Side chains at a nanobody's interface with phosphoenolpyruvate--glycerone phosphotransferase

An aspartate sits among methionines on a helix of our target, a negative charge beside a greasy patch. The target is phosphoenolpyruvate--glycerone phosphotransferase from Eubacteriaceae, and the binder is a nanobody of 125 residues.

Target sequence: MLGMVIVSHSEKIAEGVRELALQMAKDVNIVPAGGLCDGGIGTDLEKIMNGISEADSGEGVIVLMDLGSAVMTTEMAIDMVENDVTMIDGPVVEGGIAASVTIMSGGSIEDIKNAVDECKTINKF

Starting nanobody: QVQLQESGGGLVQPGSSLRLSCAASGFTSDFKSSHWVRQAPGKGPEWVSIILEDSGKTNYATSVKGRFSISRDNPSKTLYLQMNSLRPEDSAVYYCARSKRVTDPGGYTTKYAYRGQGTQVTVSS

Structure prediction before any mutation:
């Protein structure tokens, strides 16, 4: 089963997305990597690297993030770990739910990319 | 193919400085990031520092921040690690690693990583 890491500038955003996604996909390993180590706002390279290690069951990890300013730190983490990691571009809340449900259903990386891409165009009303 | 060769290690006293070099040969264009990893006997690998090639942005492990400095020389394709105020706990084999990322038309990114054979640093009183 693929693992998932939620990267965010906020610890609470990453935890909240995890909590919500677990309602729909309770068996998926979802690891929050949000905020600085001291609890402040920002991204933390070691949190992301540790999150990848914790999320990976041996089948790889996908990463979603809250804002584009997380991309550089996430790229650093991906380049330093030995794990297979794929960044998925999309809205972190809707995408996090769609991605986790797709993982639980046994979907591929391509299935996940497609599911998250659909979140970019779905209106709430 | 890319080959990496570290040099500059040795046996030094606490408080000394060393400069490690990592020479790259083969197809050396298009590195996106470069980093140093160290491994002490009986321990797992520990990341030390990373530099993003395009932006020049760096990050450091907490244990070495303020003492170590990563840099590169673009014309020679050489990566460096300046190590100041060395401590016995810095004793390890130091490996350089350099990465490329290739993104296909569907947005799928593949990482290609290269690592050298390592150079021994021993800090002993």
């Amino acid at each position: 089963m693929l693992g998932m890491v939620i990267v965010s500038h906020s610890e609470k955003i990453a935890e909240g997305v995890r909590e919500l996604a677990l309602q729909m996909a309770k068996d998926v390993n979802i690891v929050p990597a949000g905020g600085l180590c001291d609890g402040g706002i920002g991204t933390d390279l070691e949190k992301i690297m540790n999150g990848i290690s914790e999320a990976d069951s041996g089948e790889g990890v996908i990463v979603l993030m809250d804002l584009g300013s997380a991309v550089m730190t996430t790229e650093m983490a991906i380049d330093m770990v030995e794990n297979d990691v794929t960044m998925i571009d999309g809205p972190v809340v809707e995408g996090g739910i769609a991605a986790s449900v797709t993982i639980m259903s046994g979907g591929s990386i391509e299935d996940i990319k497609n599911a998250v891409d659909e979140c970019k165009t779905i209106n709430k009303f | 193919q890319v080959q990496l060769q570290e040099s500059g290690g040795g046996l030094v006293q606490p408080g000394s400085s060393l400069r490690l070099s990592c020479a790259a040969s083969g197809f050396t264009s298009d590195f996106k990031s470069s980093h140093w990893v160290r491994q002490a006997p009986g321990k797992g690998p520990e990341w030390v520092s990373i530099i993003l090639e395009d932006s020049g942005k760096t990050n450091y492990a907490t244990s070495v921040k303020g003492r170590f400095s990563i840099s590169r020389d673009n014309p020679s394709k050489t990566l460096y690690l300046q190590m100041n105020s060395l401590r016995p706990e810095d004793s390890a084999v130091y490996y350089c690693a350099r990465s490329k990322r290739v993104t296909d038309p569907g947005g799928y990114t593949t990482k290609y990583a290269y690592r050298g054979q390592g150079t021994q640093v021993t800090v002993s009183s």

Nothing here is measured in a lab: every structure is predicted, and every effect is judged from the computed interface. Residues are numbered sequentially along each chain, without an antibody numbering scheme. Each mutant is made from the best design so far, initially the starting nanobody, and compared with it.

1. Q: The binder's S99, in CDR3, rests against that aspartate, target D79. Following S99->R, how does predicted binding compare with that of the starting design? A: It is far worse. The arginine still touches D79, hydrogen bonds to its backbone and forms a salt bridge with target E82. Elsewhere, binder W47 gains a hydrogen bond to target E46, while binder Y108 leaves target I109. Fitting in so long a charged side chain may cost more than the new bonds repay.

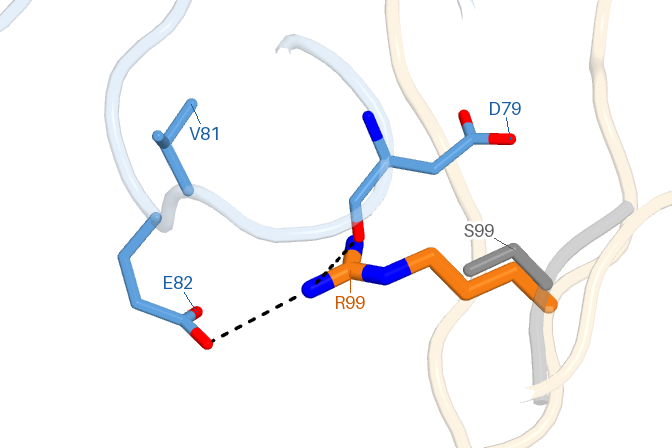
S99->R with target D79, V81 and E82, showing the old side chain in gray, the new one in orange and the target's residues in blue. The close-ups each come from a single predicted structure, whose polar contacts are dashed; only those that persist from model to model count as bonds in the text.

2. Q: Binder K111, in CDR3, hydrogen bonds to the backbone of target I78 and V81 and leans on D79. Does K111->Y disrupt association with the target? A: Yes, severe disruption is predicted. The mutant has no reliable placement from which to read contacts. Lysine's amino group probably suits the exposed carbonyl oxygens at the end of the target helix, an arrangement that a rigid, neutral tyrosine cannot copy.

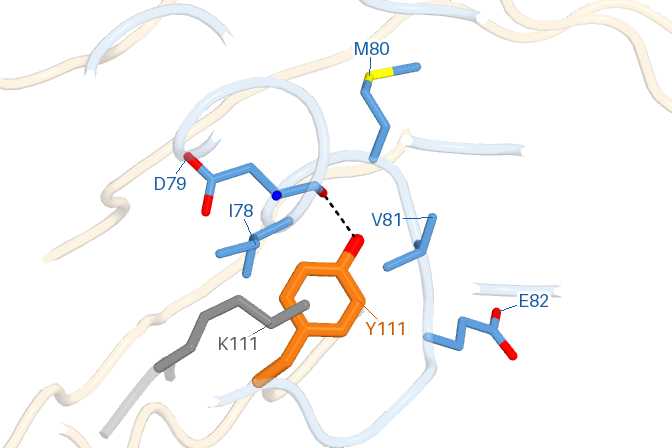
K111->Y beside the target stretch from I78 to E82.

3. Q: Binder I50, in CDR2, lies against target M76 and M80. Is I50->W expected to enhance or reduce affinity? A: It is expected to reduce it greatly, and the bound arrangement becomes uncertain. Tryptophan is hydrophobic too, but its broad ring system probably needs more room than these methionines leave.

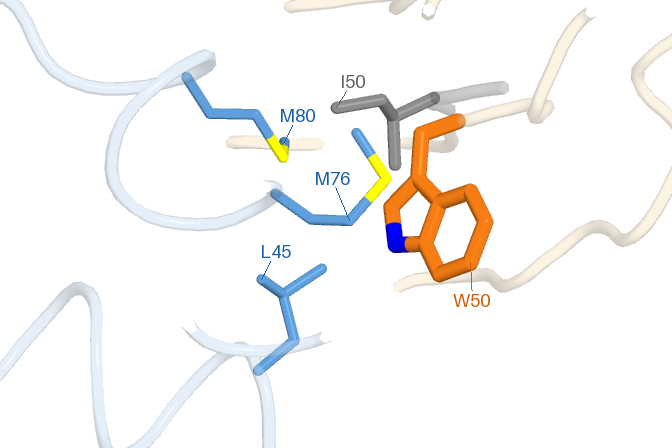
I50->W with target L45, M76 and M80.

4. Q: Return to binder K111, with its bonds to the backbone of target I78 and V81 and its contact with D79. Does K111->A compromise binding relative to the best design so far? A: Yes, predicted binding suffers badly, and no trustworthy pose emerges. Alanine is too small to crowd anything, so its result and tyrosine's together suggest that what matters is lysine's own reach and charged tip.

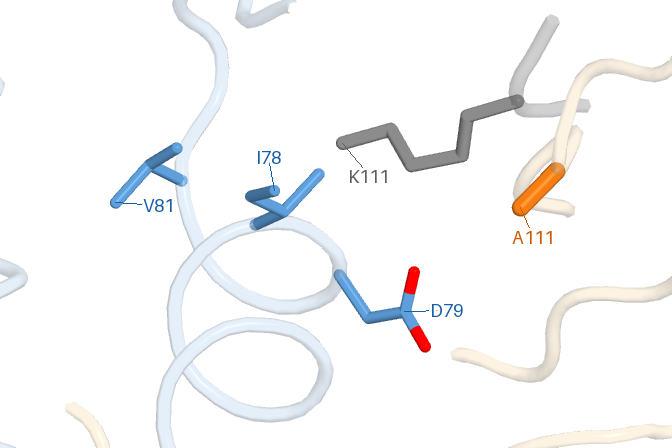
K111->A, laid onto the earlier design's pose, with target I78, D79 and V81.

5. Q: Binder L52, in CDR2, touches target M72 and M76. Is L52->K expected to increase affinity? A: No, a large decrease is expected. The nanobody cannot be placed with confidence. A likely reason is that methionines offer a charged amino group little in exchange for the water it must shed.

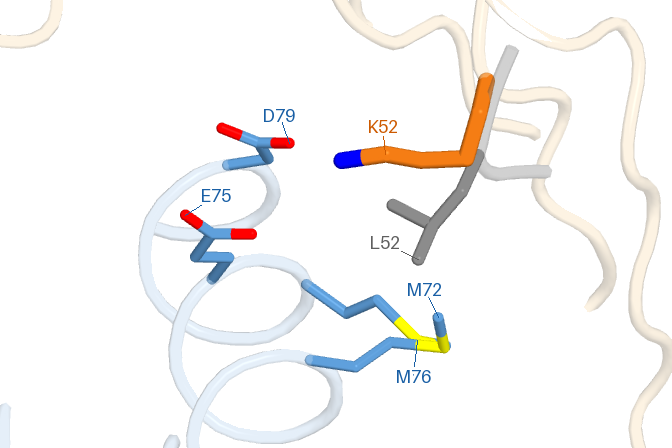
L52->K with target M72, E75, M76 and D79.

6. Q: Consider again binder S99, which sits against target D79. After S99->K, how does the binder compare with the best design so far? A: It is predicted to bind much worse. The lysine touches D79 and hydrogen bonds to the backbone of target D79 and V81. However, binder R101 loses its salt bridge to D79, binder K111 its packing there, and binder Y108 its contact with target I109. As with arginine, a long cation here seems to unsettle the rest of CDR3.

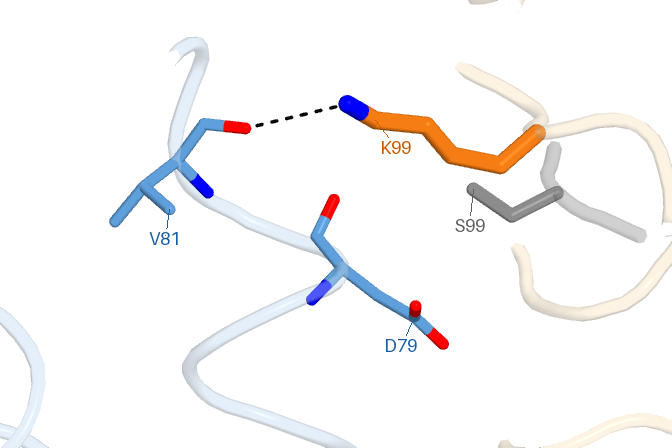
S99->K with target D79 and V81.

7. Q: Binder S33, in CDR1, touches target D79 and hydrogen bonds to it. Does S33->Y disrupt the association? A: Yes, the modelled association is strongly disrupted, leaving no dependable pose. Tyrosine keeps a hydroxyl but carries it at the far end of a ring, probably too much bulk for a position so near the helix.

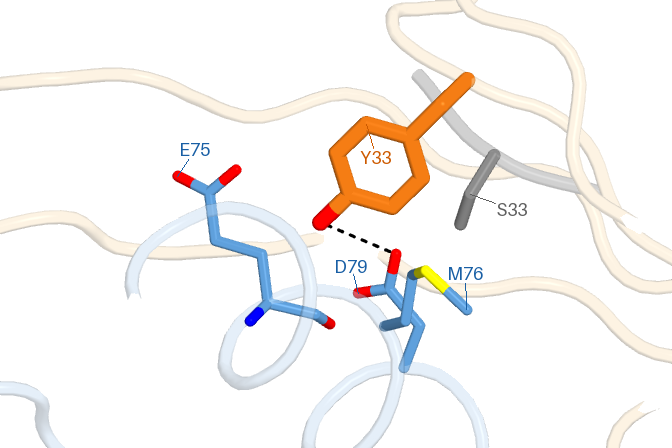
S33->Y with target E75, M76 and D79.

8. Q: Binder A113, in CDR3, has no consistent contact with the target. Should we expect A113->K to enhance affinity or reduce it? A: It is expected to enhance it, and this mutant becomes the best design so far. The new lysine hydrogen bonds to the backbone of target M80 and forms a salt bridge with target E82. Binder W47 also gains a hydrogen bond to target E46, while binder K111 stops packing against D79. Lysine plausibly helps by reaching polar partners beyond alanine's range.

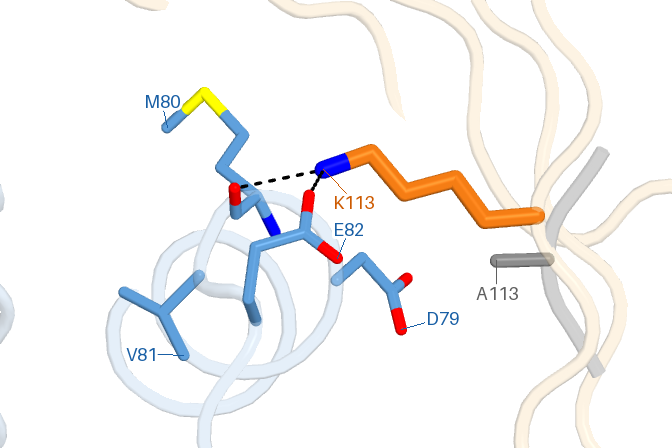
Binder A113->K with target D79, M80, V81 and E82.

9. Q: With A113->K carried forward, binder S99 still rests on target D79. Does S99->V compromise binding? A: No, it is a predicted improvement, and the best design so far now carries S99->V/A113->K. Valine touches D79 just as serine does, so the contacts alone do not explain the gain. Perhaps a compact, uncharged side chain fills the space more snugly without the disturbance that arginine and lysine bring.

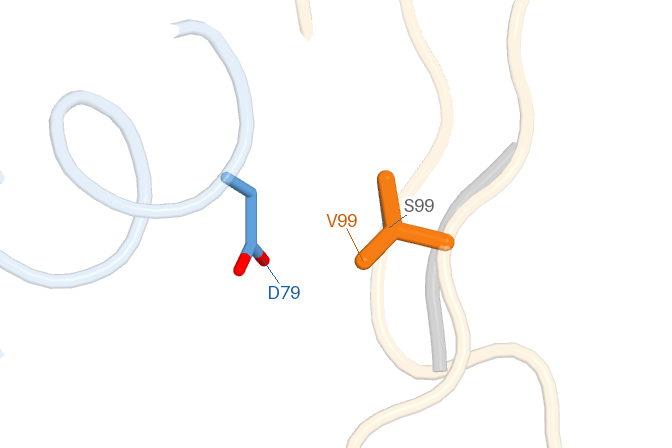
S99->V with target D79.

10. Q: Binder R101, in CDR3, forms salt bridges with target E75 and D79 and lies against the latter. Is R101->P expected to raise affinity? A: No, a decrease is expected. Proline makes no lasting target contact. Binder K32 picks up a salt bridge to D79, and binder K113 replaces K111 in bonding to the backbone of target V81. Binder S55 loses target M72, and binder G107 loses its bond to target K113. The rearrangement apparently cannot make up for arginine's charge pairing, and proline may also bend the loop.

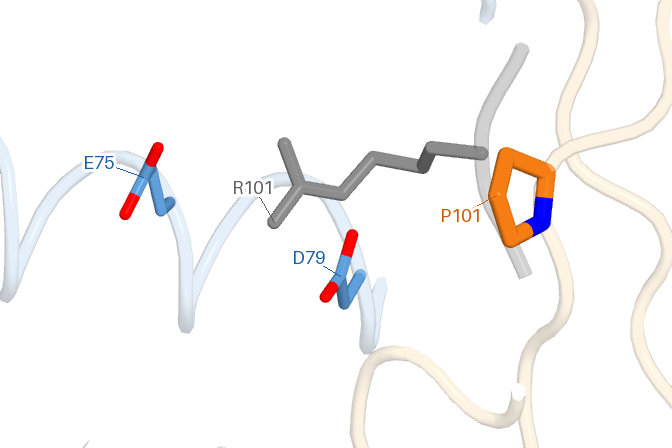
R101->P with target E75 and D79.

11. Q: Binder S33 retains its close contact and hydrogen bond with target D79. Following S33->H, how does binding compare with that of the best design so far? A: It is computed to be far weaker, and where the nanobody sits is unclear. Histidine can hydrogen bond to aspartate in principle, but like tyrosine it probably brings too large a ring.

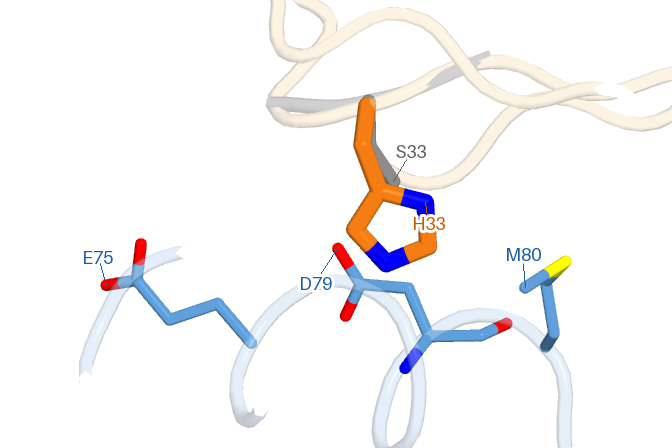
S33->H, superimposed on the earlier design's pose, with target E75, D79 and M80.

12. Q: Binder G106, in CDR3, makes no persistent contact with the target. Does G106->Q disrupt association? A: No, predicted association is essentially unaffected, and the substitution is not kept. Glutamine finds no steady partner either, although binder R101 ceases to pack against target D79. The added side chain probably faces solvent.

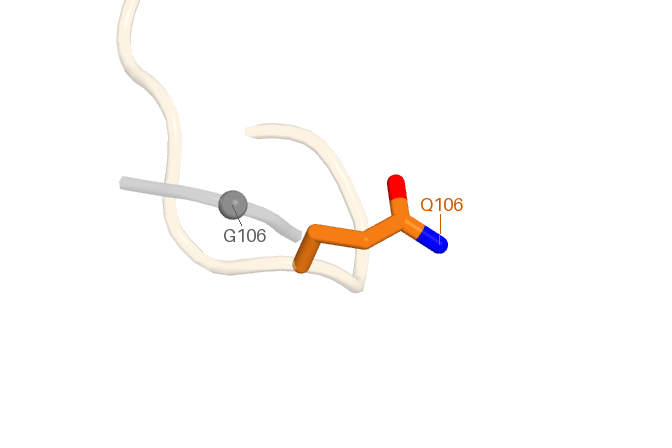
G106->Q, with no target residue near enough to be drawn.

13. Q: Next door, binder G107 hydrogen bonds through its backbone to target K113. Is G107->Y expected to strengthen or weaken binding? A: It is expected to do neither, so glycine stays. Tyrosine spreads over target T86, I88, I109 and K113, but the backbone bond goes, as does the packing of binder R101 against target D79. Gains and losses may cancel: covering more surface need not make a better design.

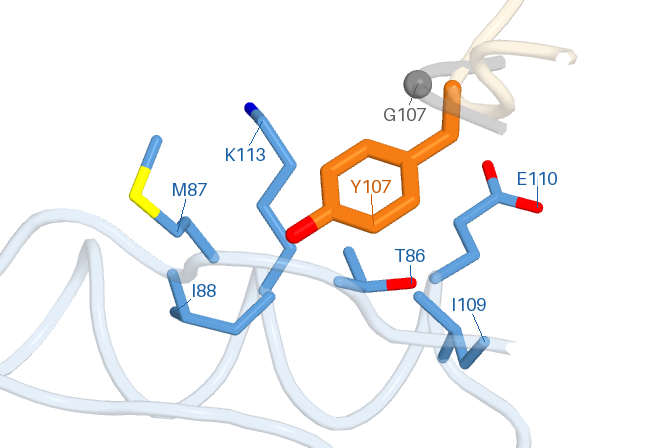
G107->Y with target T86, M87, I88, I109, E110 and K113.

14. Q: Binder K57, in CDR2, lies along target M72. Does K57->V compromise binding relative to the best design so far? A: No, predicted binding roughly matches it, and the substitution is not carried forward. Valine touches target M72 and M76, while binder R101 loses its salt bridge to target E75 and its packing against D79. This position may simply need some hydrocarbon, which either lysine's stem or valine can supply.

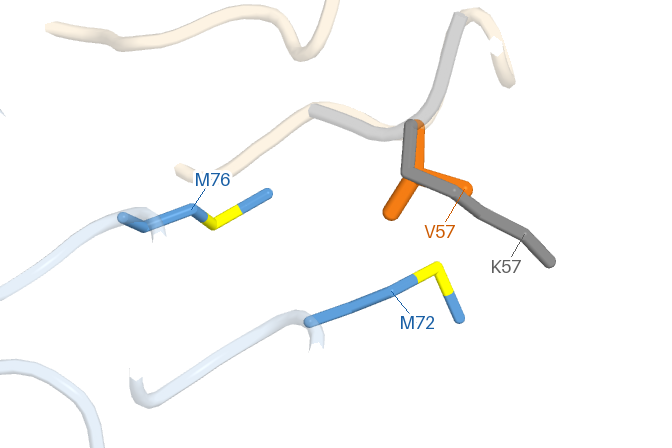
K57->V with target M72 and M76.

15. Q: Take binder S33 again, touching and hydrogen bonded to target D79. Is S33->Y expected to increase affinity with S99->V/A113->K in place? A: No, a steep decrease is expected. Here tyrosine hydrogen bonds to D79 and contacts both it and target M76, but the nanobody shifts. Binder T62 gains hydrogen bonding to target E46, while binder S55 and K57 leave target M72 and binder N59 leaves target L45. Making room for the ring seems to pull part of CDR2 off the hydrophobic patch.

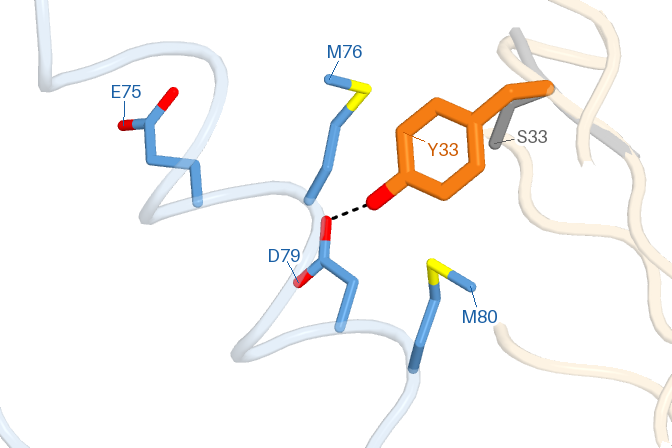
S33->Y, with the old binder laid onto the new pose, beside target E75, M76, D79 and M80.

16. Q: Binder I50 still nestles against target M76 and M80. After I50->V, how does the binder compare with the best design so far? A: It is predicted to bind worse. Valine touches the same methionines, and binder R101 no longer packs against target D79. Being a carbon shorter, valine probably fits more loosely. Taken with tryptophan, this suggests a space about the size of isoleucine.

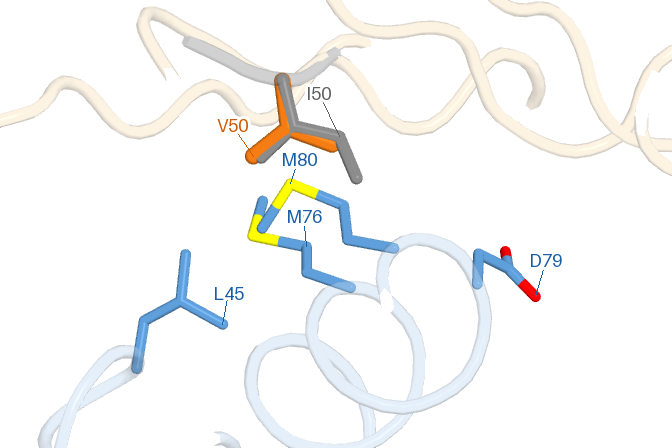
I50->V with target L45, M76, D79 and M80.

17. Q: Binder S33 sits against target D79 and shares a hydrogen bond with it. Does S33->T disrupt association? A: Yes, predicted association is weaker, and serine stays. Threonine preserves the bond and the contact, but binder S55 loses target M72 and binder R101 loses its packing against D79. Even an extra methyl group may nudge the neighbours, a milder form of the crowding inferred for the rings.

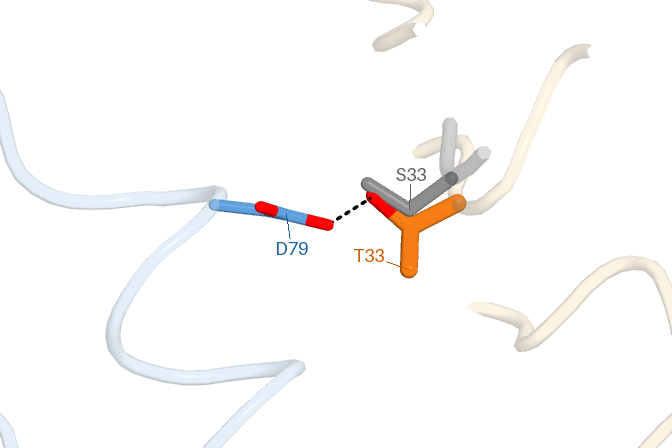
S33->T with target D79.

The best design overall is S99->V/A113->K. It is predicted to bind far better than the starting nanobody, and its interface is modelled with confidence.

Final nanobody: QVQLQESGGGLVQPGSSLRLSCAASGFTSDFKSSHWVRQAPGKGPEWVSIILEDSGKTNYATSVKGRFSISRDNPSKTLYLQMNSLRPEDSAVYYCARVKRVTDPGGYTTKYKYRGQGTQVTVSS

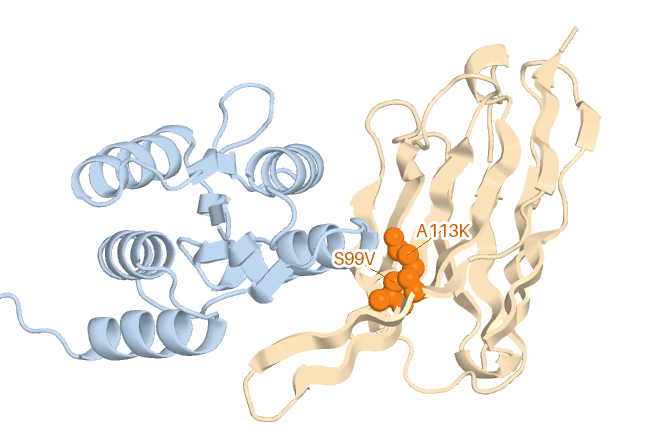
The whole final complex, with the target in pale blue, the binder in pale orange and the side chains changed by S99->V/A113->K as orange spheres.

What, then, does this target want from a binder? Around target D79, the predictions favor compact side chains close in, with serine at binder position 33 and valine at 99, while binder R101 reaches over to pair with target E75 and D79. Where the helix ends, they favor lysines: binder K111 for the backbone of target I78 and V81, and binder K113 for the backbone of target M80 and the charge of E82.

Over the hydrophobic patch of target L45, M72, M76 and M80, they favor isoleucine at binder position 50 and leucine at 52. Binder H35, W47 and N59 also cover this patch, though no mutant tests them. Binder positions 57, 106 and 107 accept the substitutions tried, without predicted gain.

The predictions argue against side chains larger than serine at binder position 33, enlarging or trimming I50, putting lysine at 52, replacing K111, and exchanging R101 for proline. They also disfavor long cations at 99, however acidic the nearby surface: positive charge appears to help only where it has both a partner and room to reach it.